Target, a YdaS family helix-turn-helix protein from Acetobacter orientalis: MAFIALMIKPDLKRIIDLAGGRKAVADRLGVSVQAIGQWKSVPALRVCVVSEMAGLLPHQIRPDVFPAPTQQKGEAA

Starting antibody Fv (H: heavy, L: light, each numbered sequentially; unprefixed residues are the target's): VH: QVQLVQSGAEVKKPGASVKVSCKASGYTFTEYFINWVRQATGQGLEWMGGMDPKDGKTGYAQKFQGRVTMTTNTAISTAYMELSSLRSEDTAVYYCVRIRGASDDDDDYNKDQPWGQGTLVTVSS VL: QSVLTQPPSASGTPGQRVTISCSGSSSNIGIFEVSWYQQLPGTAPKLLIYSNSKRASGVPDRFSGSKSGTSASLAIGGLQSEDEADYYCAAVDVDSPPELVFGGGTRLTVL

Here is the predicted structure of the unmutated complex.
């Protein structure tokens, strides 16, 4: 569901800033700052770590890969 | 050239259903997502949902969940949007929109975003 | 009330620069890219700006977009009479599940 039909993608620069900047993300992942600079989106394998660092949920930064949790809204109907 | 050609205007009574078609040409139909957006007369744009023609998976806006069904016939490169239990506030122009599928390698994912011409659906007694 | 707030109207004279604001929140503009659409009278919307500031195919460079925090802005320089249209901002909102949301629209009048 989350990978379907979004006309607009996450703001990568903003997400990295929320996670504490390129250096903070690079240090946490054990990669170079230049590797972060090459990203077009948060790589699928890195989403859980980056979302945690940014104070976000995985589906909020890669809705194309991770389904939204249904418990907050659909269950309350 | 990429084109999305929609079915003609429809007049419906409250409680009926409508099924709008969107025939795609000029590209590989299963490689791109289709979204549906509507606009009531004199009002703004409202996203209804979208689908992946490759596997038939859909995502609907919460407002339309339970009333909208989006399908495709890939053999004729056509997407459909069906809205049931119509009310007067469903009177609107309905658009289909092609978007690129999500890809980590696509730098210009929205550079070319074709829209259908729109289909007026009027709901009146 | 739209999730993304735009002024309902804007105006300018030919040659002037006009800006249209779009105010959102941390659940939309704060973490998603902003797009802008132009809708000329009687036509389908057309993508104008995507990825906050990138121009879609065929859009003149007098159109520009920017974003700061949870707000975005469309600027139109060298205003021309054909720019008279409705303008919509758009972003994804992630009050689960994710949905595309549009601003309420701004009607630009060229005086």
């Amino acid at each position: 569901m989350a990978f379907i039909a979004l006309m607009i993608k996450p703001d990568l620069k903003r997400i990295i800033d929320l996670a504490g900047g390129r250096k903070a993300v690079a240090d946490r992942l054990g990669v170079s700052v230049q590797a972060i600079g090459q990203w077009k989106s948060v790589p699928a394998l890195r989403v859980c770590v980056v979302s945690e660092m940014a104070g976000l949920l995985p589906h909020q930064i890669r809705p194309d890969v991770f389904p939204a949790p249904t418990q907050q809204k659909g269950e309350a109907a | 050239q990429v084109q999305l050609v929609q079915s003609g205007a429809e007049v419906k009574k409250p409680g009926a259903s409508v099924k709008v078609s969107c025939k795609a040409s000029g590209y590989t139909f299963t490689e791109y997502f289709i979204n549906w957006v509507r606009q009531a007369t004199g009002q703004g744009l409202e996203w209804m949902g979208g689908m992946d023609p490759k596997d038939g998976k859909t995502g609907y806006a919460q407002k339309f969940q339970g009333r909208v069904t989006m399908t495709t016939n890939t053999a004729i490169s056509t997407a459909y949007m069906e809205l049931s239990s119509l009310r007067s506030e469903d009177t609107a122009v309905y658009y289909c929109v092609r978007i690129r599928g999500a890809s980590d390698d696509d730098d210009d994912y929205n550079k070319d975003q074709p829209w259908g011409q729109g289909t007026l659906v009027t709901v009146s007694s | 009330q739209s999730v993304l707030t735009q002024p309902p109207s804007a105006s300018g004279t030919p040659g002037q620069r006009v800006t249209i604001s779009c105010s959102g929140s941390s659940s939309n503009i704060g973490i998603f890219e902003v797009s802008w659409y132009q809708q000329l009278p009687g036509t389908a919307p057309k993508l104008l700006i995507y990825s906050n500031s990138k121009r879609a195919s065929g859009v003149p460079d007098r159109f520009s977009g920017s974003k700061s925090g949870t707000s975005a802005s469309l600027a139109i320089g060298g205003l021309q009479s054909e720019d008279e249209a409705d303008y919509y901002c758009a972003a994804v909102d992630v009050d689960s599940p994710p949905e595309l949301v549009f601003g309420g629209g701004t009607r630009l009048t060229v005086l």

Every structure here is predicted, and each reported effect comes from a computed assessment of the interface rather than a measurement.

## Step 1

Q: What does swapping D to Q at position L:95, in CDR-L3, do?

A: Predicted binding is essentially unchanged. L:D95 only grazes K73, and L:Q95 finds no lasting partner, so this charge seems dispensable. The starting design remains the reference.

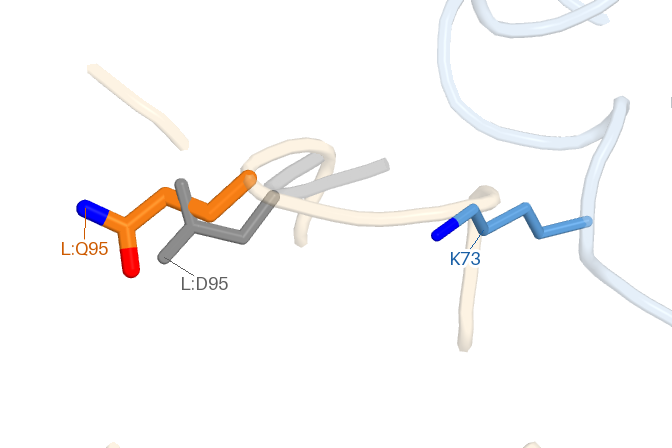
D to Q at position L:95 near K73, with the old side chain gray, the new one orange and the target blue. In every panel, a dashed line is a polar contact in that particular model; the text follows the consensus of the predictions, so the two can differ.

## Step 2

Q: What follows from G to I at position H:50 with D to Y at H:106?

A: Computed binding drops sharply, and the pair is discarded. The original residues lightly touch A5 and K9, respectively. Added bulk may not fit, but the variant has no reliable pose to show this.

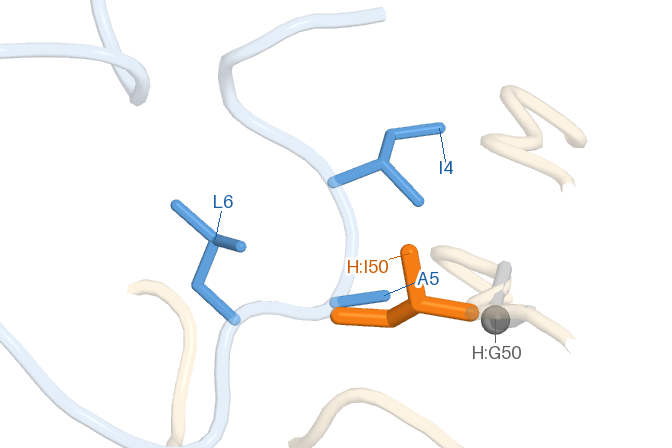
G to I at position H:50, overlaid on the reference pose beside I4, A5 and L6.

## Step 3

Q: How does Y to K at position H:109 fare with D to N at L:95?

A: Predicted binding is weaker, so the reference stands. H:Y109 lies against K9 and hydrogen-bonds to its backbone. Replacing that ring with a positive charge is the likelier culprit, since L:95 tolerates Q, but the new pose is uncertain.

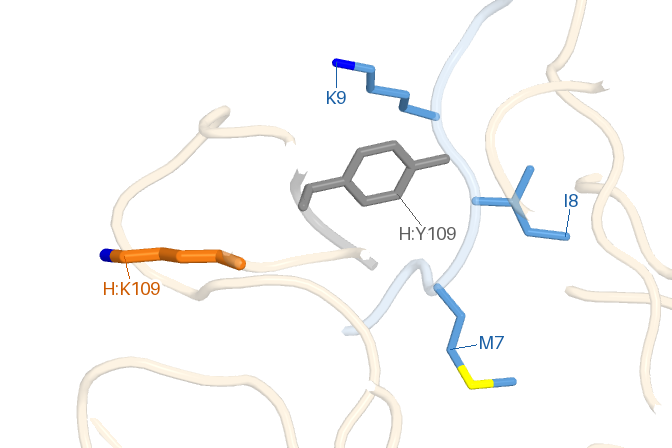
Y to K at position H:109, overlaid on the reference pose beside M7, I8 and K9.

## Step 4

Q: What about I to E at position H:99 and S to N at L:96?

A: Computed binding holds about level, and neither swap is kept. H:I99 rests on L6 and M7, while H:E99 retains only M7. The hydrogen bonds from L:S96 to the P69 backbone and from H:Y109 to the K9 backbone disappear, apparently at little cost.

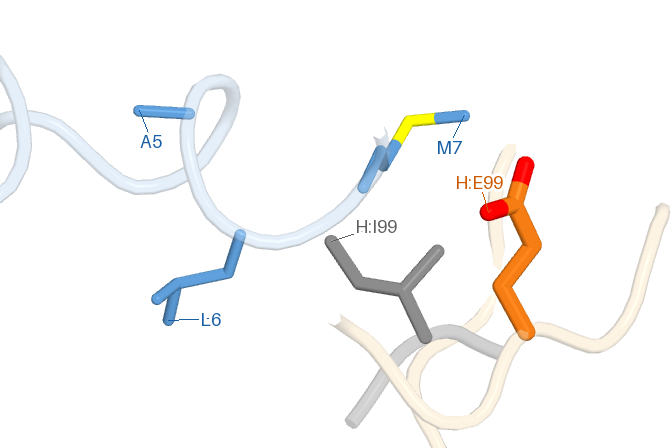
I to E at position H:99, with A5, L6 and M7.

## Step 5

Q: What happens with I to V at position H:99 and G to Q at L:30?

A: Predicted binding is stronger, and this becomes the reference. The smaller H:V99 keeps M7 but lets go of L6. In CDR-L1, L:Q30 trades glycine's backbone hydrogen bond to R14 for packing against helical L18. That new reach may help, though the swaps are not separated. The gain comes despite lost hydrogen bonds from H:D104 to S41 and H:Y109 to K9.

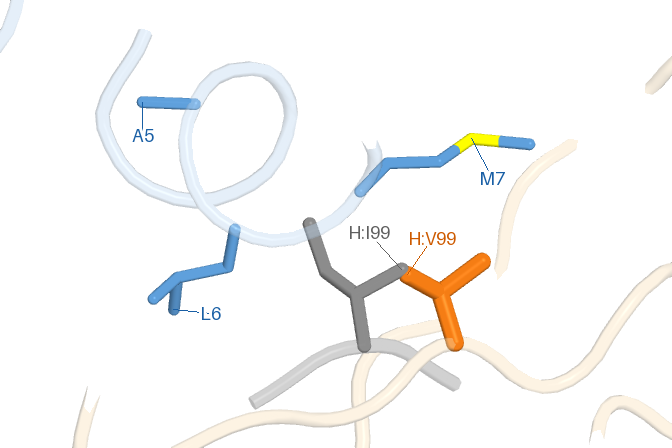
I to V at position H:99, with A5, L6 and M7.

## Step 6

Q: What comes of G to D at position H:50, R to N at H:100 and S to P at H:103?

A: Computed binding goes down, and all are dropped. H:D50 gains a hydrogen bond to the A5 backbone, H:N100 loses a faint touch on L6, and H:103 stays unengaged. Partly burying a charge or stiffening CDR-H3 could outweigh the new bond.

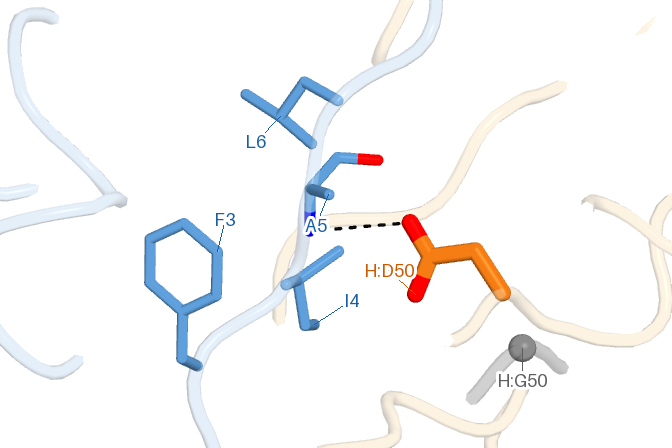
G to D at position H:50, with target residues F3 through L6.

## Step 7

Q: How does the design respond to G to P at position H:101 and E to D at L:33?

A: Predicted binding is much weaker; the reference is retained. L:E33 packs against K9 and D11. The shorter L:D33 keeps the backbone bond to K9 but loses that packing and puts its charge near D11, suggesting repulsion. H:P101 also gives up glycine's slight contact with L6.

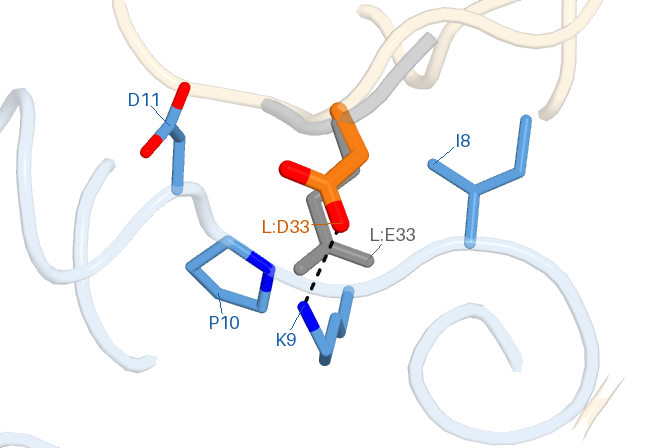
E to D at position L:33, with I8, K9, P10 and D11.

## Step 8

Q: What results from G to F at position H:59, N to H at L:52 and A to I at L:91?

A: Computed binding falls steeply, and the set is rejected. H:G59 skims F3, whereas H:F59 meets A5 in a shifted pose. L:H52 loses asparagine's hydrogen bond to D11, and L:91 still just brushes I8. L:Q30 leaves L18 to bond with R14. Crowding and the lost D11 bond are both plausible causes.

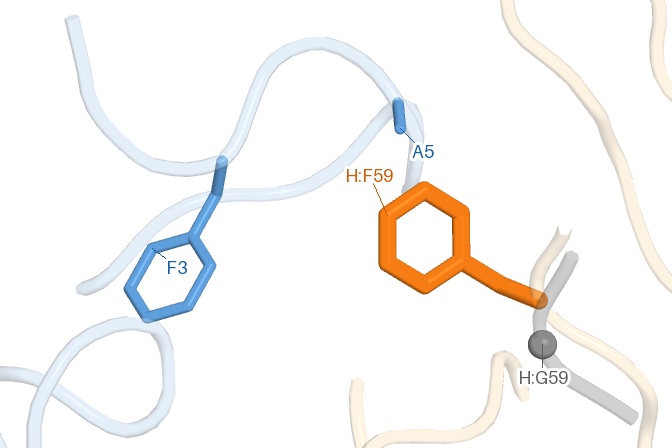
G to F at position H:59, with F3 and A5.

## Step 9

Q: And G to W at position H:59 with I to N at L:31?

A: Predicted binding is far weaker, so nothing carries forward. L:I31 bonds backbone to backbone with D11 and nestles against I15, L56 and Q60, a largely nonpolar patch that probably suits asparagine poorly. A large ring at H:59 is also suspect again. No dependable pose settles the matter.

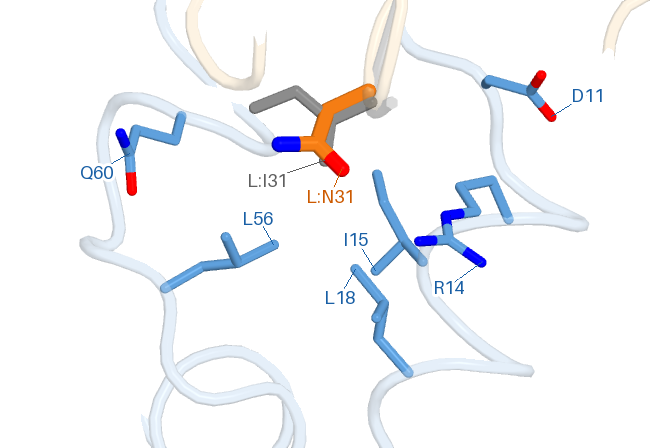
I to N at position L:31, with D11, I15, L56, Q60 and nearby target residues.

## Step 10

Q: What is the effect of R to K at position H:100, Q to E at L:30 and P to I at L:97?

A: Computed binding goes up, making this the reference. L:E30 keeps the L18 contact and adds packing and a salt bridge with R14. H:100 and L:97 remain marginal against L6 and A68, respectively. Charge pairing is the likeliest explanation, though it is not tested alone.

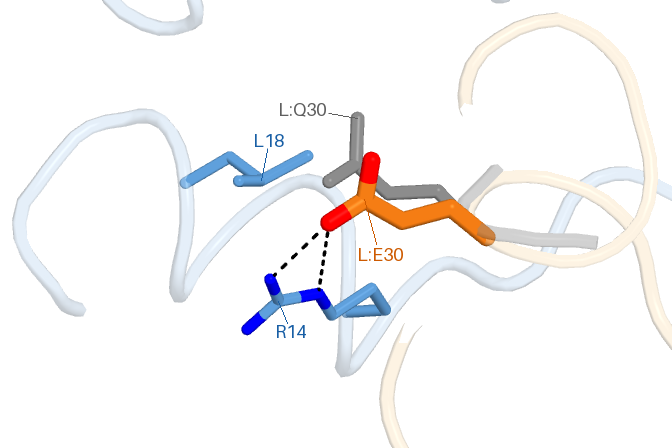
Q to E at position L:30, with R14 and L18.

## Step 11

Q: What does V to S at position L:94 do on its own?

A: Predicted binding is stronger, and the swap joins the reference. L:V94 leans on Q60 and bonds to H59 and Q60 through its backbone. L:S94 keeps the H59 bond and hydrogen-bonds to Q60 through its side chain, so a small hydroxyl appears to suit this polar spot. L:F32 gains packing on Q60 and L:P98 on H59, while L:E30 leaves L18 and L:I31 leaves I15.

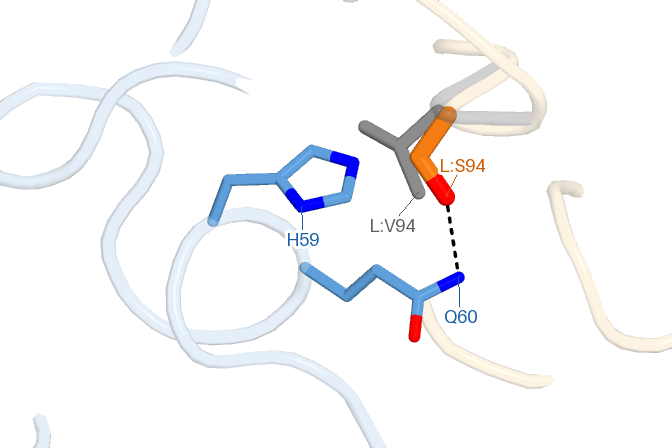
V to S at position L:94, with H59 and Q60.

## Step 12

Q: How do A to G at position H:102, E to S at L:33 and V to L at L:92 combine?

A: Computed binding goes down heavily, and none is adopted. H:G102 loses L6, L:S33 bonds to the K9 backbone but no longer packs on K9 or D11, and L:92 moves from I8 to F3. The pose shifts, breaking the H:D107 salt bridge with K40. As in step 7, shortening L:33 may cost useful packing.

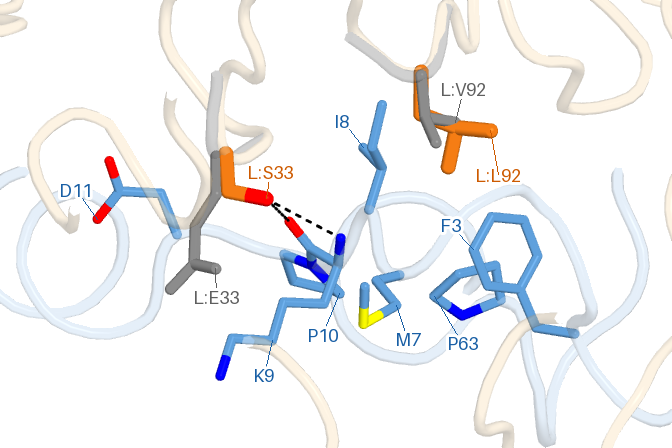
E to S at position L:33 and V to L at L:92, with F3, I8, K9, D11 and nearby target residues.

## Step 13

Q: What about A to G at position H:102, E to G at L:30 and N to T at L:52?

A: The reference stays, as predicted binding is weaker. L:G30 gives up the R14 salt bridge, and L:T52 the D11 hydrogen bond. H:G102 exchanges L6 packing for a backbone bond to K9, while L:E33 slips off K9 with its charge near D11. The lost polar pairings probably contribute.

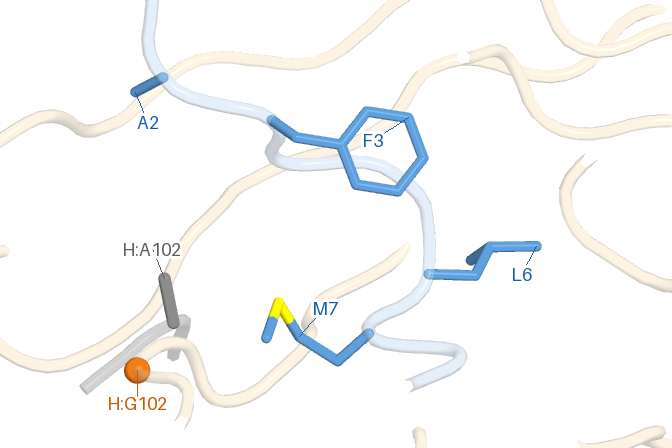
A to G at position H:102, with A2, F3, L6 and M7.

## Step 14

Q: What follows from S to I at position L:35 and A to P at L:90?

A: Computed binding hardly moves, and the swaps are left behind. L:I35 turns a glancing contact with I8 into packing, while L:90 stays peripheral. L:V92 gains L6, but L:P98 loses P63, so the changes may cancel.

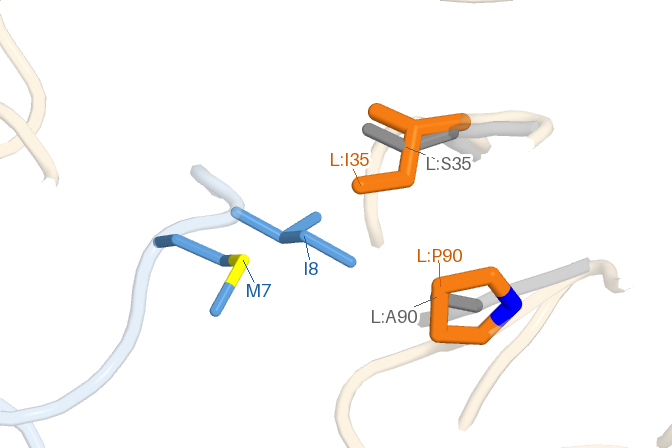
S to I at position L:35 and A to P at L:90, with M7 and I8.

## Step 15

Q: How does G to T at position H:101 fare with F to I at L:32?

A: Predicted binding weakens, leaving the reference in place. L:F32 spans P10 and Q60, whereas L:I32 reaches only P10, and L:P98 loses P63. H:101 merely grazes M7 instead of L6. The ring's breadth may matter, as new H:D104 contacts with K40 and S41 do not rescue the design.

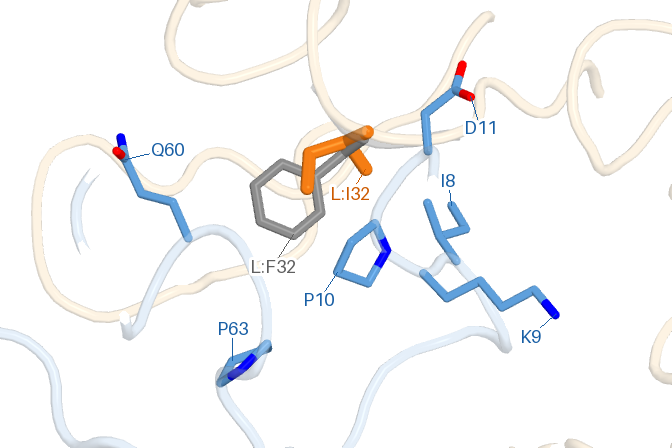
F to I at position L:32, with P10, Q60, P63 and nearby target residues.

## Step 16

Q: What happens with D to E at position H:106, F to Y at L:32 and L to S at L:100?

A: Computed binding goes down, and the set is not kept. L:Y32 preserves the ring's packing and adds a bond to the Q60 backbone. L:S100 abandons M7 and I8 for L6, and H:E106 loses a slight touch on K9. The pose shifts and H:D107 parts from K40. Losing leucine's nonpolar packing is a plausible cause, so tyrosine itself may be harmless.

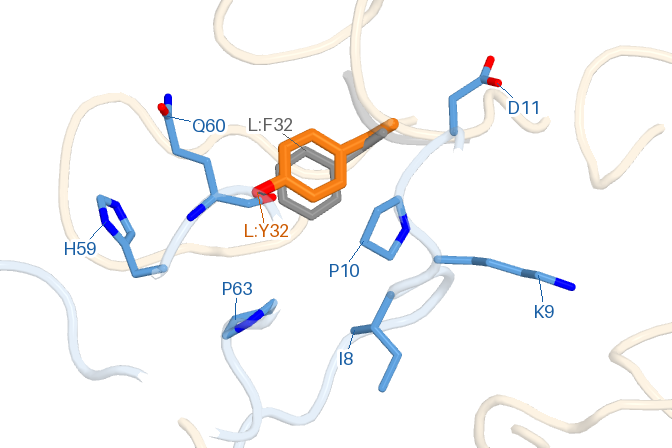
F to Y at position L:32, with P10, Q60, P63 and nearby target residues.

## What the predictions favor

The best design comes from step 11 and carries H:V99, H:K100, L:E30, L:S94 and L:I97. Its modelled interface is confident, and its predicted binding is much stronger than the starting design's.

Final sequence: VH: QVQLVQSGAEVKKPGASVKVSCKASGYTFTEYFINWVRQATGQGLEWMGGMDPKDGKTGYAQKFQGRVTMTTNTAISTAYMELSSLRSEDTAVYYCVRVKGASDDDDDYNKDQPWGQGTLVTVSS VL: QSVLTQPPSASGTPGQRVTISCSGSSSNIEIFEVSWYQQLPGTAPKLLIYSNSKRASGVPDRFSGSKSGTSASLAIGGLQSEDEADYYCAAVDSDSIPELVFGGGTRLTVL

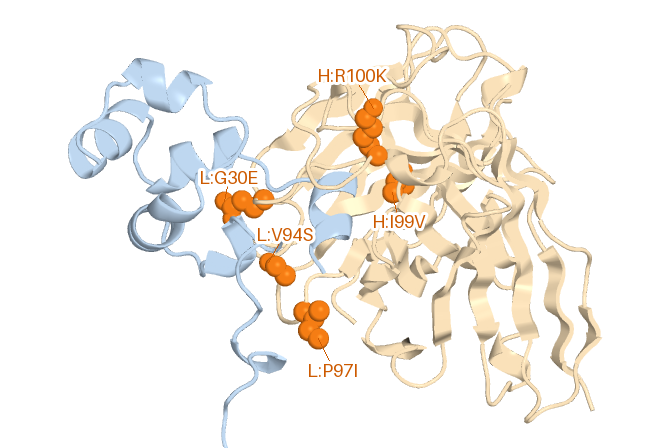
The final complex, with the target pale blue, the binder pale orange and side chains changed from the start as orange spheres.

The predictions favor nonpolar cover for the target's F3 to I8 stretch, supplied by H:F33, H:W47, H:V99, H:A102, L:V92 and L:L100. Along K9 to D11, they favor backbone pairing through L:31 and L:33, with the long L:E33 and aromatic H:Y109 against K9. L:I31 covers L56, and the L:F32 ring bridges P10 and Q60.

Around this core, they favor complementary polar partners: L:E30 for R14, H:D107 for K40, and L:N52 and L:K67 for D11. A small hydroxyl at L:94, facing Q60, is the only gain traced to a single swap.

Changes to avoid, though all are seen only in combination, include enlarging the glycines at H:50, H:59 or H:101, shortening L:E33, replacing L:N52, and putting small polar residues at L:31 or L:100. An extra hydrogen bond is no guarantee of stronger predicted binding when packing is lost elsewhere.